# Tuning a minibinder along a target strand and the neighbouring surface

The starting design was a 92-residue, largely helical minibinder that laid its short strand alongside a strand of the target and rested its helices on the adjoining surface. The target was a major tropism determinant N-terminal domain-containing protein from a marine sediment metagenome, possibly a single domain of it. All structures and binding outcomes described here were computed rather than measured.

Target sequence: MALPQFRKYILVNNSGQTITFNNNGRINIKETAIHFNTTTGKVVYTQLADDDLGFIAGQADTNGSERVGDNEVDNTSNLYVESQVQVEITHDEGTLADGTFDLYMAMGDASGELETDASGYASAEANKLHILGSLIWESNGLDDEVMRSQIFHIG

Starting binder sequence: SLEERLEYQLEKLEGSSIEEAIEVAKERKEQLEENGSIEVEREEVIRYGLVSQIVFALMFGANPEEYLRGFFSEENAEKAEDILKEIAEALQ

This is the structural model for those sequences.
């Protein structure tokens, strides 16, 4: 699949549980993208800005909730050809059950076209989403656990 | 396939001296810290592409071994682990 001109990431809590975060909790989408410098012929690897998906410390993340990225990733200037994306979740509250978080990419052809909140991606807009993969959450019985998905490749 | 490309990169990295790979890693870390990006010659992408991935993992604050296991099958991840861990430790 080619990288779209504009993209946003959406993370869905499909874990079967509510996860409460406190001050040390975090949700991040991390992305590294690749393009060619057509003047020099070199390959350029760029660390794109993290997206915390509107995370707020102390917030609960209920089962079935959707977090929409704050960043609209613009691919009209550098023309990235490949990207690598990982979900990272840090929880700092008690024992959690096993579960999953699903990562989607919303794709757009124009700046500002993509929805800014989860209500815009209800069932009527579901066909604009492409599933990238899932973070598999396996509880270890500790707080302060950091969980990371596989690297999802786009391009 | 992506996995075949990564296997080839692993073979090329194994064929390089670890000292040379560490020197490249340090240079790329400096470039990333200074510029937010790494630029490499096309012929170097195959030889040192995995070194760049270690550098990104460290700059992301991730455990490099866990980060890189997402690129490989379990068999290839075990094969790569010692080399990639040594490079990551040298950067810390």
């Amino acid at each position: 699949m080619a990288l779209p001109q504009f993209r946003k990431y959406i993370l869905v809590n499909n874990s079967g549980q509510t996860i409460t975060f406190n001050n040390n909790g975090r949700i991040n989408i991390k992305e590294t993208a690749i393009h060619f410098n057509t003047t020099t012929g070199k390959v350029v690897y760029t660390q794109l800005a993290d997206d915390d998906l509107g995370f707020i410390a102390g917030q609960a993340d209920t089962n079935g909730s959707e977090r929409v990225g704050d960043n609209e990733v613009d691919n009209t200037s550098n023309l990235y050809v490949e990207s690598q994306v990982q979900v990272e979740i840090t929880h700092d509250e008690g024992t959690l059950a096993d579960g999953t978080f699903d990562l989607y990419m919303a794709m757009g052809d124009a700046s500002g076209e993509l929805e800014t909140d989860a209500s815009g991606y209800a069932s009527a807009e579901a066909n604009k989403l492409h599933i990238l993969g899932s973070l598999i959450w396996e509880s270890n019985g500790l707080d302060d656990e950091v969980m990371r998905s596989q690297i999802f490749h786009i391009g | 396939s992506l996995e075949e490309r990564l296997e080839y990169q692993l073979e090329k990295l194994e064929g390089s001296s670890i000292e040379e790979a560490i020197e490249v890693a340090k240079e790329r870390k400096e470039q990333l810290e200074e510029n937010g990006s790494i630029e490499v010659e096309r012929e170097e992408v195959i030889r040192y592409g995995l070194v760049s991935q270690i550098v990104f993992a460290l700059m992301f604050g991730a455990n490099p071994e866990e980060y890189l296991r997402g690129f490989f099958s379990e068999e290839n991840a075990e094969k790569a682990e010692d080399i990639l861990k040594e490079i990551a430790e040298a950067l810390q």

Binder Gly36, Ile38 and Val40 formed backbone hydrogen bonds with target Gln47, Tyr45 and Val43, respectively. On the binder's third helix, Gln53 hydrogen-bonded to target Gln84, Phe56 lay against target Thr32, Tyr45 and Gln47, and Phe60 met target Lys30 and Gln47. From the fourth helix, Tyr67 and Phe71 reached target Ile151. On the first, Leu2 touched target His153 and Arg5 formed a salt bridge with target Glu82. Throughout, residues belong to the binder unless assigned to the target.

## The paired strand and surrounding helices

Step 1. With p.Leu32Pro + p.Tyr67Phe in place, the target was predicted to be engaged far worse than by the starting design. Leu32 had grazed target Gln47 and Tyr67 had rested on target Ile151, but the variant could not be placed reliably. Proline may have disrupted the second helix, although its effect could not be separated from the loss of the tyrosine hydroxyl.

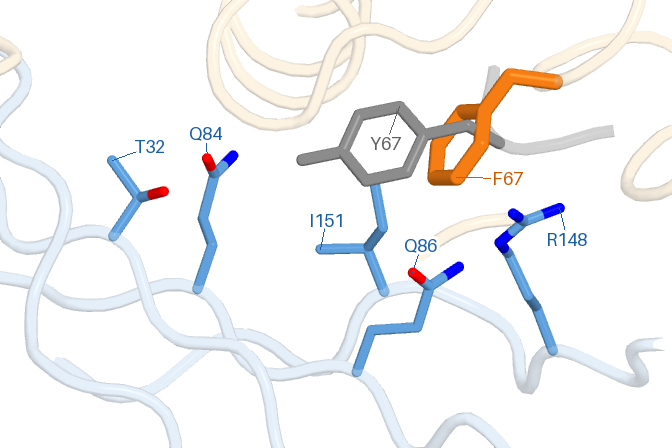
The p.Tyr67Phe site, with the old side chain in gray, the new one in orange, and target residues including Gln84, Gln86 and Ile151 in blue. Throughout, dashed lines are the polar contacts of just the one model drawn; the text counts only contacts that most of the models share.

Step 2. If p.Ile38Arg + p.Glu39Ile were made, binding would be expected to suffer severely. Ile38 had paired with target Tyr45 and Glu39 had leaned on target Val44; afterwards, no dependable binding mode emerged. Arginine can make the same backbone bonds as isoleucine, so the difficulty probably lay in how the new side chains fitted.

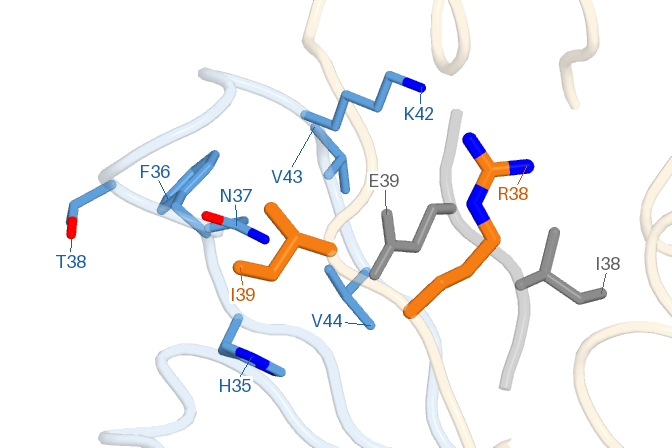
The p.Ile38Arg + p.Glu39Ile variant laid onto the earlier pose, near target Phe36, Lys42, Val43 and Val44.

Step 3. The modelled interface after p.Phe56Ile + p.Tyr67Lys was plausibly more stable, and both mutations were carried forward. Ile56 kept target Thr32 and Tyr45 but released target Gln47, while Lys67 stayed on target Ile151 and added a hydrogen bond to target Gln84. Ile38 and Ser52 now settled against target Tyr45, and Phe60 against target Glu31, although Phe71 left target Gln84 and Ile151. The smaller residue at 56 may have allowed closer seating, but either mutation could have supplied the gain.

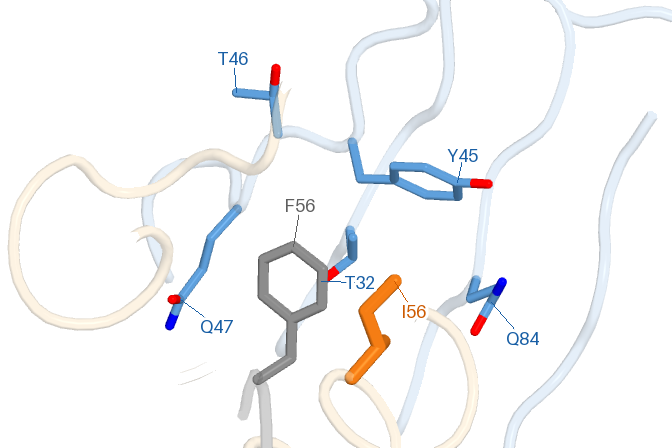
The p.Phe56Ile site beside target Thr32, Tyr45 and Gln47.

Step 4. The combination p.Ser37Leu + p.Glu39Tyr + p.Phe71Leu was predicted to render the binder far less potent at binding than the best design so far. Ser37 had skimmed the target strand, Glu39 had contacted target Val44, and Phe71 had lain on target His153. The variant found no convincing position, perhaps because the bulkier strand residues hindered pairing.

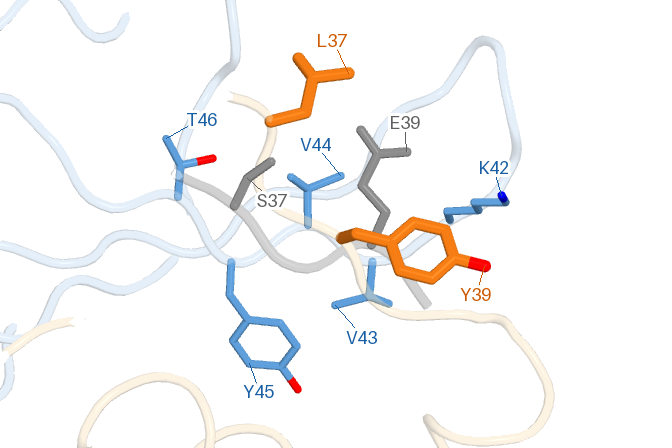
Mutations p.Ser37Leu and p.Glu39Tyr superimposed on the earlier pose, along target Lys42 to Thr46.

Step 5. Against the best design so far, the p.Arg5Lys + p.Val40Gln + p.Ala62Val variant lost heavily on predicted affinity. The original residues had supplied the salt bridge to target Glu82, backbone pairing with target Val43 and packing on target Ile151. Glutamine favors strands less than valine does, which may have mattered, but without a trustworthy complex the cause remained open.

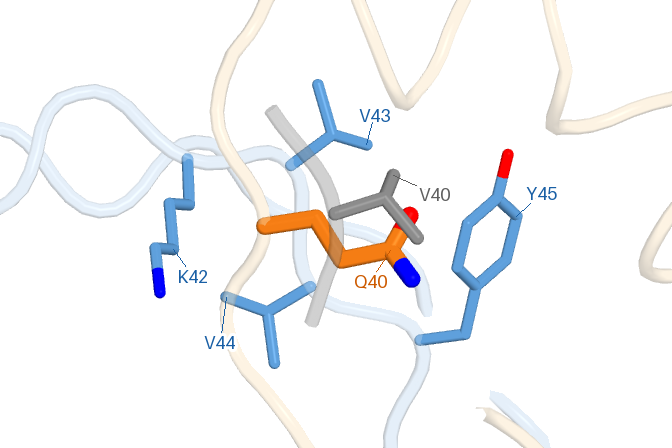
Mutation p.Val40Gln overlaid on the earlier pose, opposite target Lys42 to Tyr45.

Step 6. The computed reading of p.Glu66Asp + p.Leu68Val was a probable loss in affinity. Neither fourth-helix position touched the target steadily before or after, so direct contacts did not explain it. Phe60 did lose its packing on target Gln84, suggesting a shift transmitted through the binder.

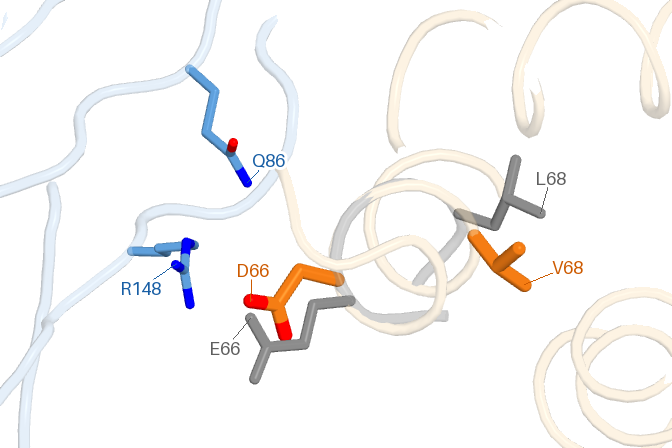
The p.Glu66Asp + p.Leu68Val sites, with the old binder laid onto the new pose and target Gln86 and Arg148 shown.

## The strand and the third helix

Step 7. With p.Gly36His + p.Ile38Asp in place, modelled engagement was far worse than for the best design so far. Both positions had paired with the target backbone, and Ile38 had also covered target Tyr45. No reliable arrangement remained. The loop may have needed glycine's flexibility, and a charged aspartate would be a poor replacement for a hydrocarbon beside an aromatic ring.

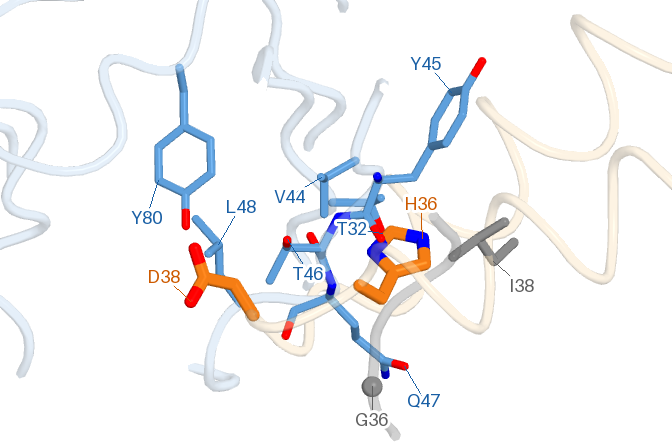
The p.Gly36His + p.Ile38Asp variant placed on the earlier pose, near target Tyr45, Thr46 and Gln47.

Step 8. If p.Leu32Glu + p.Arg42Gly were made, predicted binding would be badly compromised. Leu32 had only brushed target Gln47, and Arg42 target Phe36, Gly41 and Val43, yet the variant had no well-defined placement. Such light contacts hardly explained the loss; glycine may instead have loosened the third helix, or glutamate disturbed the binder's own packing.

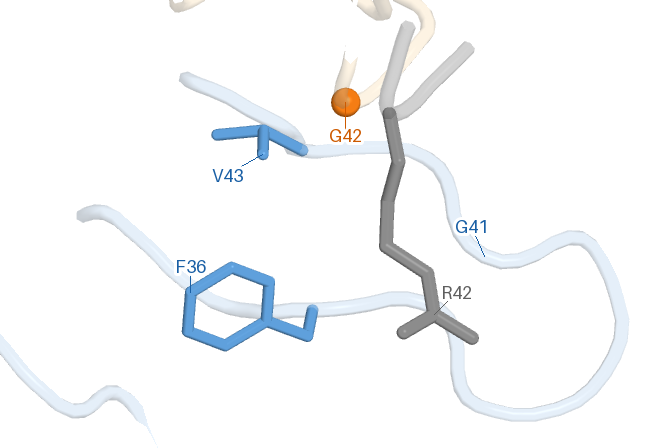
The p.Arg42Gly site with target Phe36, Gly41 and Val43.

Step 9. The computed interface after p.Ile38Leu + p.Phe60Arg was plausibly less stable than that of the best design so far. Leu38 preserved both pairing and packing with target Tyr45. Phe60, however, had spread across target Lys30, Glu31, Thr32, Gln84, Gln86 and Ile151, whereas Arg60 only rested on target Lys30 and hydrogen-bonded to the backbone of target Glu31. Losing the ring's broad coverage was the likelier cause.

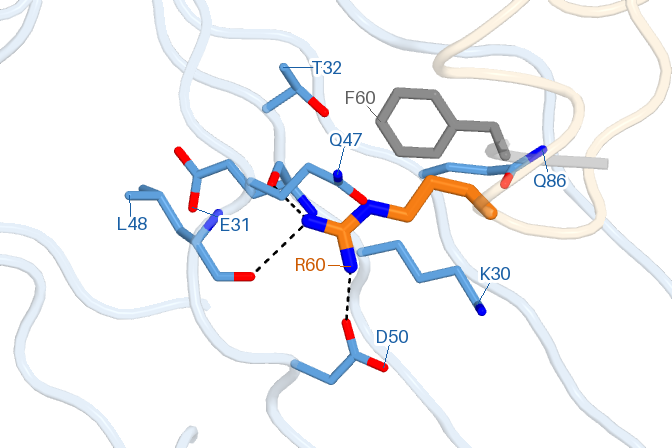
The p.Phe60Arg site among target Lys30, Glu31, Thr32 and Gln86.

Step 10. The pair p.Val40Leu + p.Met59Phe was expected to make the binder much less potent at binding. Val40 had paired with target Val43, and Met59 had made glancing contact with target Lys30 and Gln47. Both replacements were hydrophobic but larger, so crowding was possible, although the variant's position was too uncertain to show it.

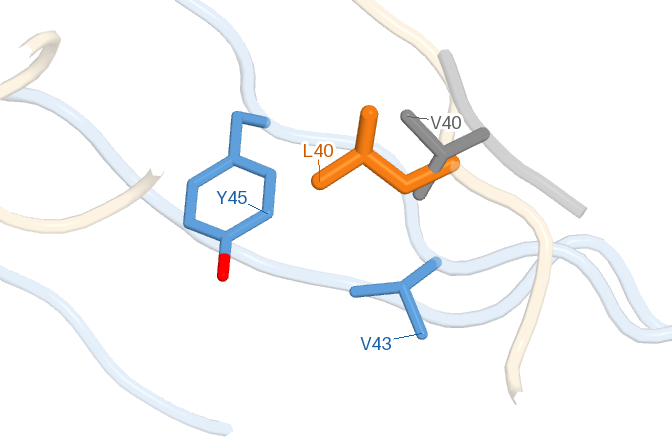
The p.Val40Leu site next to target Val43 and Tyr45.

Step 11. Against the best design so far, p.Arg5Gln + p.Glu39Tyr lost by a wide margin on computed affinity. No credible complex formed. Neutral glutamine could not reproduce the salt bridge to target Glu82, and tyrosine again replaced the glutamate that had lain on target Val44. Either change could have been responsible.

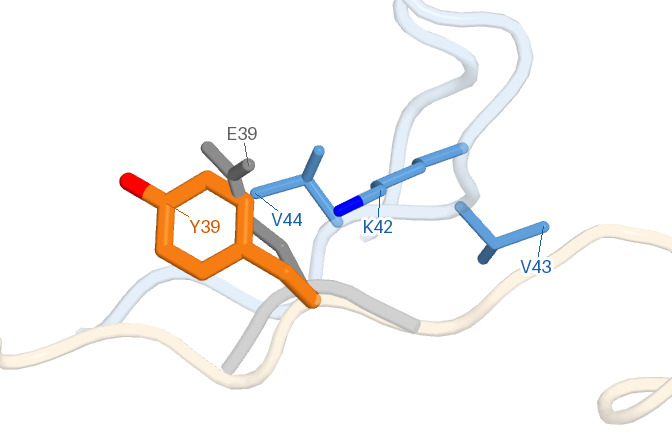
The p.Glu39Tyr site alongside target Lys42, Val43 and Val44.

Step 12. The prediction for p.Glu41Lys + p.Arg42His read as a large loss in affinity. Glu41 had rested against target Lys42, which Lys41 scarcely reached, consistent with repulsion between like charges. His42 kept only a faint contact with target Gly41, giving up target Phe36 and Val43, and Phe71 came away from target His153.

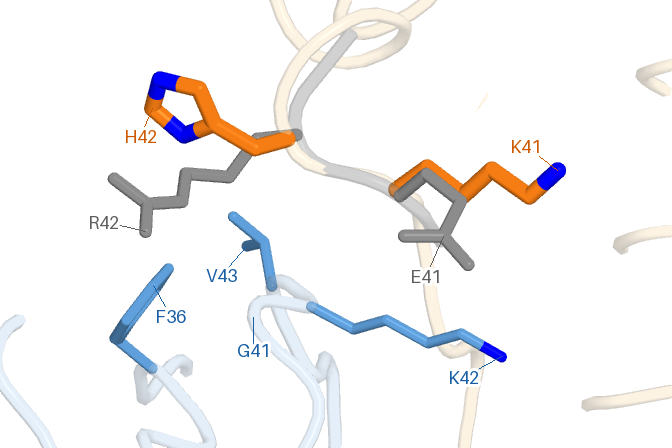
The p.Glu41Lys + p.Arg42His sites with target Phe36, Gly41, Lys42 and Val43.

## The helical face

Step 13. With p.Glu66Asp + p.Lys67Tyr + p.Phe71Tyr in place, the target was predicted to be engaged better than by the best design so far, and all three mutations were kept. The restored Tyr67, like the lysine, hydrogen-bonded to target Gln84 and lay on target Ile151. Tyr71 exchanged packing on target His153 for a hydrogen bond to the backbone of target Ile151. The Gly61 backbone gained a bond to target Arg148, while Ala62 left target Ile151.

The added polar contacts may have helped, although no mutation was isolated. Acceptance of Asp66 here also suggested that p.Leu68Val had been the liability in step 6.

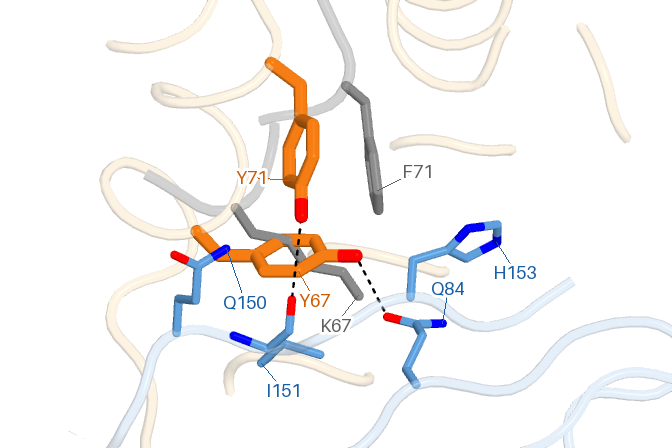
Mutations p.Lys67Tyr and p.Phe71Tyr near target Gln84, Ile151 and His153.

Step 14. If p.Leu2Ile + p.Gln53Leu were added, binding would be expected to improve further, and this variant became the best design so far. Ile2 remained on target His153. Leu53 gave up the hydrogen bond to target Gln84 and only grazed target Tyr45. The Phe60 backbone gained a bond to target Gln86 and Ala62 returned to target Ile151, while Gly61, Tyr67 and Tyr71 lost their hydrogen bonds to the target. Better seating of the helices may have outweighed those losses, but the contacts did not settle the matter.

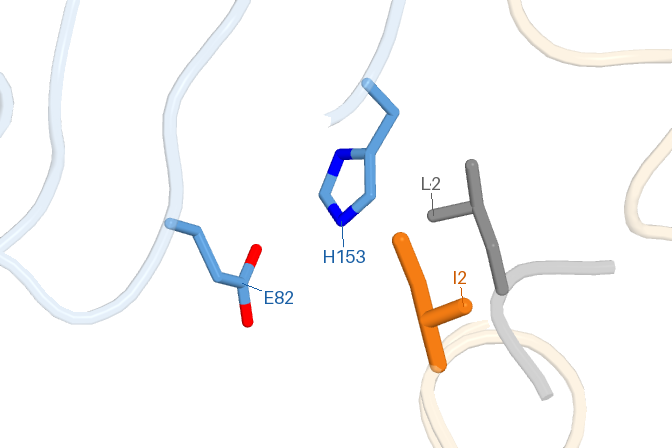
The p.Leu2Ile site with target Glu82 and His153.

Step 15. The modelled interface after p.Leu10Ile + p.Phe60Arg was plausibly far less stable than that of the best design so far. Position 10 made no lasting target contact in either form. Arg60 lay on target Lys30, hydrogen-bonded to target Thr32 and the backbone of target Glu31, and formed a salt bridge with target Asp50; Leu32 also gained packing on target Gln47. These contacts apparently could not replace the phenylalanine's hold on target Gln84, Gln86 and Ile151, although Ile10 may also have disturbed the fold.

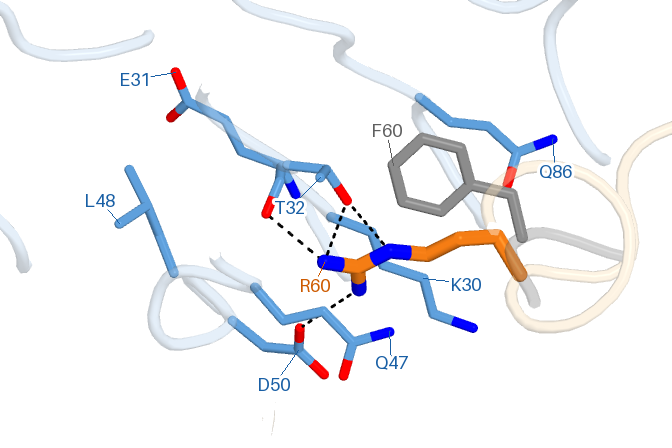
The p.Phe60Arg site with target Lys30, Glu31, Thr32, Gln47 and Asp50.

## The whole interface

The design from step 14 was the best overall, with a confidently modelled interface and far better predicted binding than the start. It carried p.Leu2Ile + p.Gln53Leu + p.Phe56Ile + p.Glu66Asp + p.Phe71Tyr, position 67 having returned to tyrosine.

Final binder sequence: SIEERLEYQLEKLEGSSIEEAIEVAKERKEQLEENGSIEVEREEVIRYGLVSLIVIALMFGANPEDYLRGYFSEENAEKAEDILKEIAEALQ

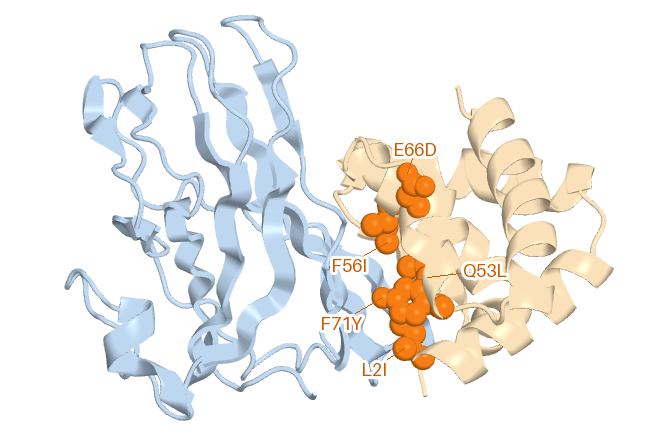
The final complex, with the target pale blue, the binder pale orange, and side chains that differ from the start as orange spheres.

The predictions favored a binder that paired its backbone with target Val43, Tyr45 and Gln47, using a compact valine at 40, an aliphatic residue at 38 and glycine at 36. They also favored a broadly packed phenylalanine at 60, with Ile56 and Ser52 against target Tyr45 and Val45 against target Val43. Target Ile151 accepted a small Ala62 and either tyrosine or lysine at 67, while target His153 accepted leucine or isoleucine at 2. Complementary charges were retained, with Arg5 facing target Glu82 and Glu41 facing target Lys42.

The predictions disfavored variants with arginine at 60, charge at 38, lysine at 41, bulky hydrophobic replacements at 39, larger residues at 40, or proline or glycine introduced into helices. Because every step combined mutations, these preferences remained inferences, best supported where the same pattern recurred with different partners.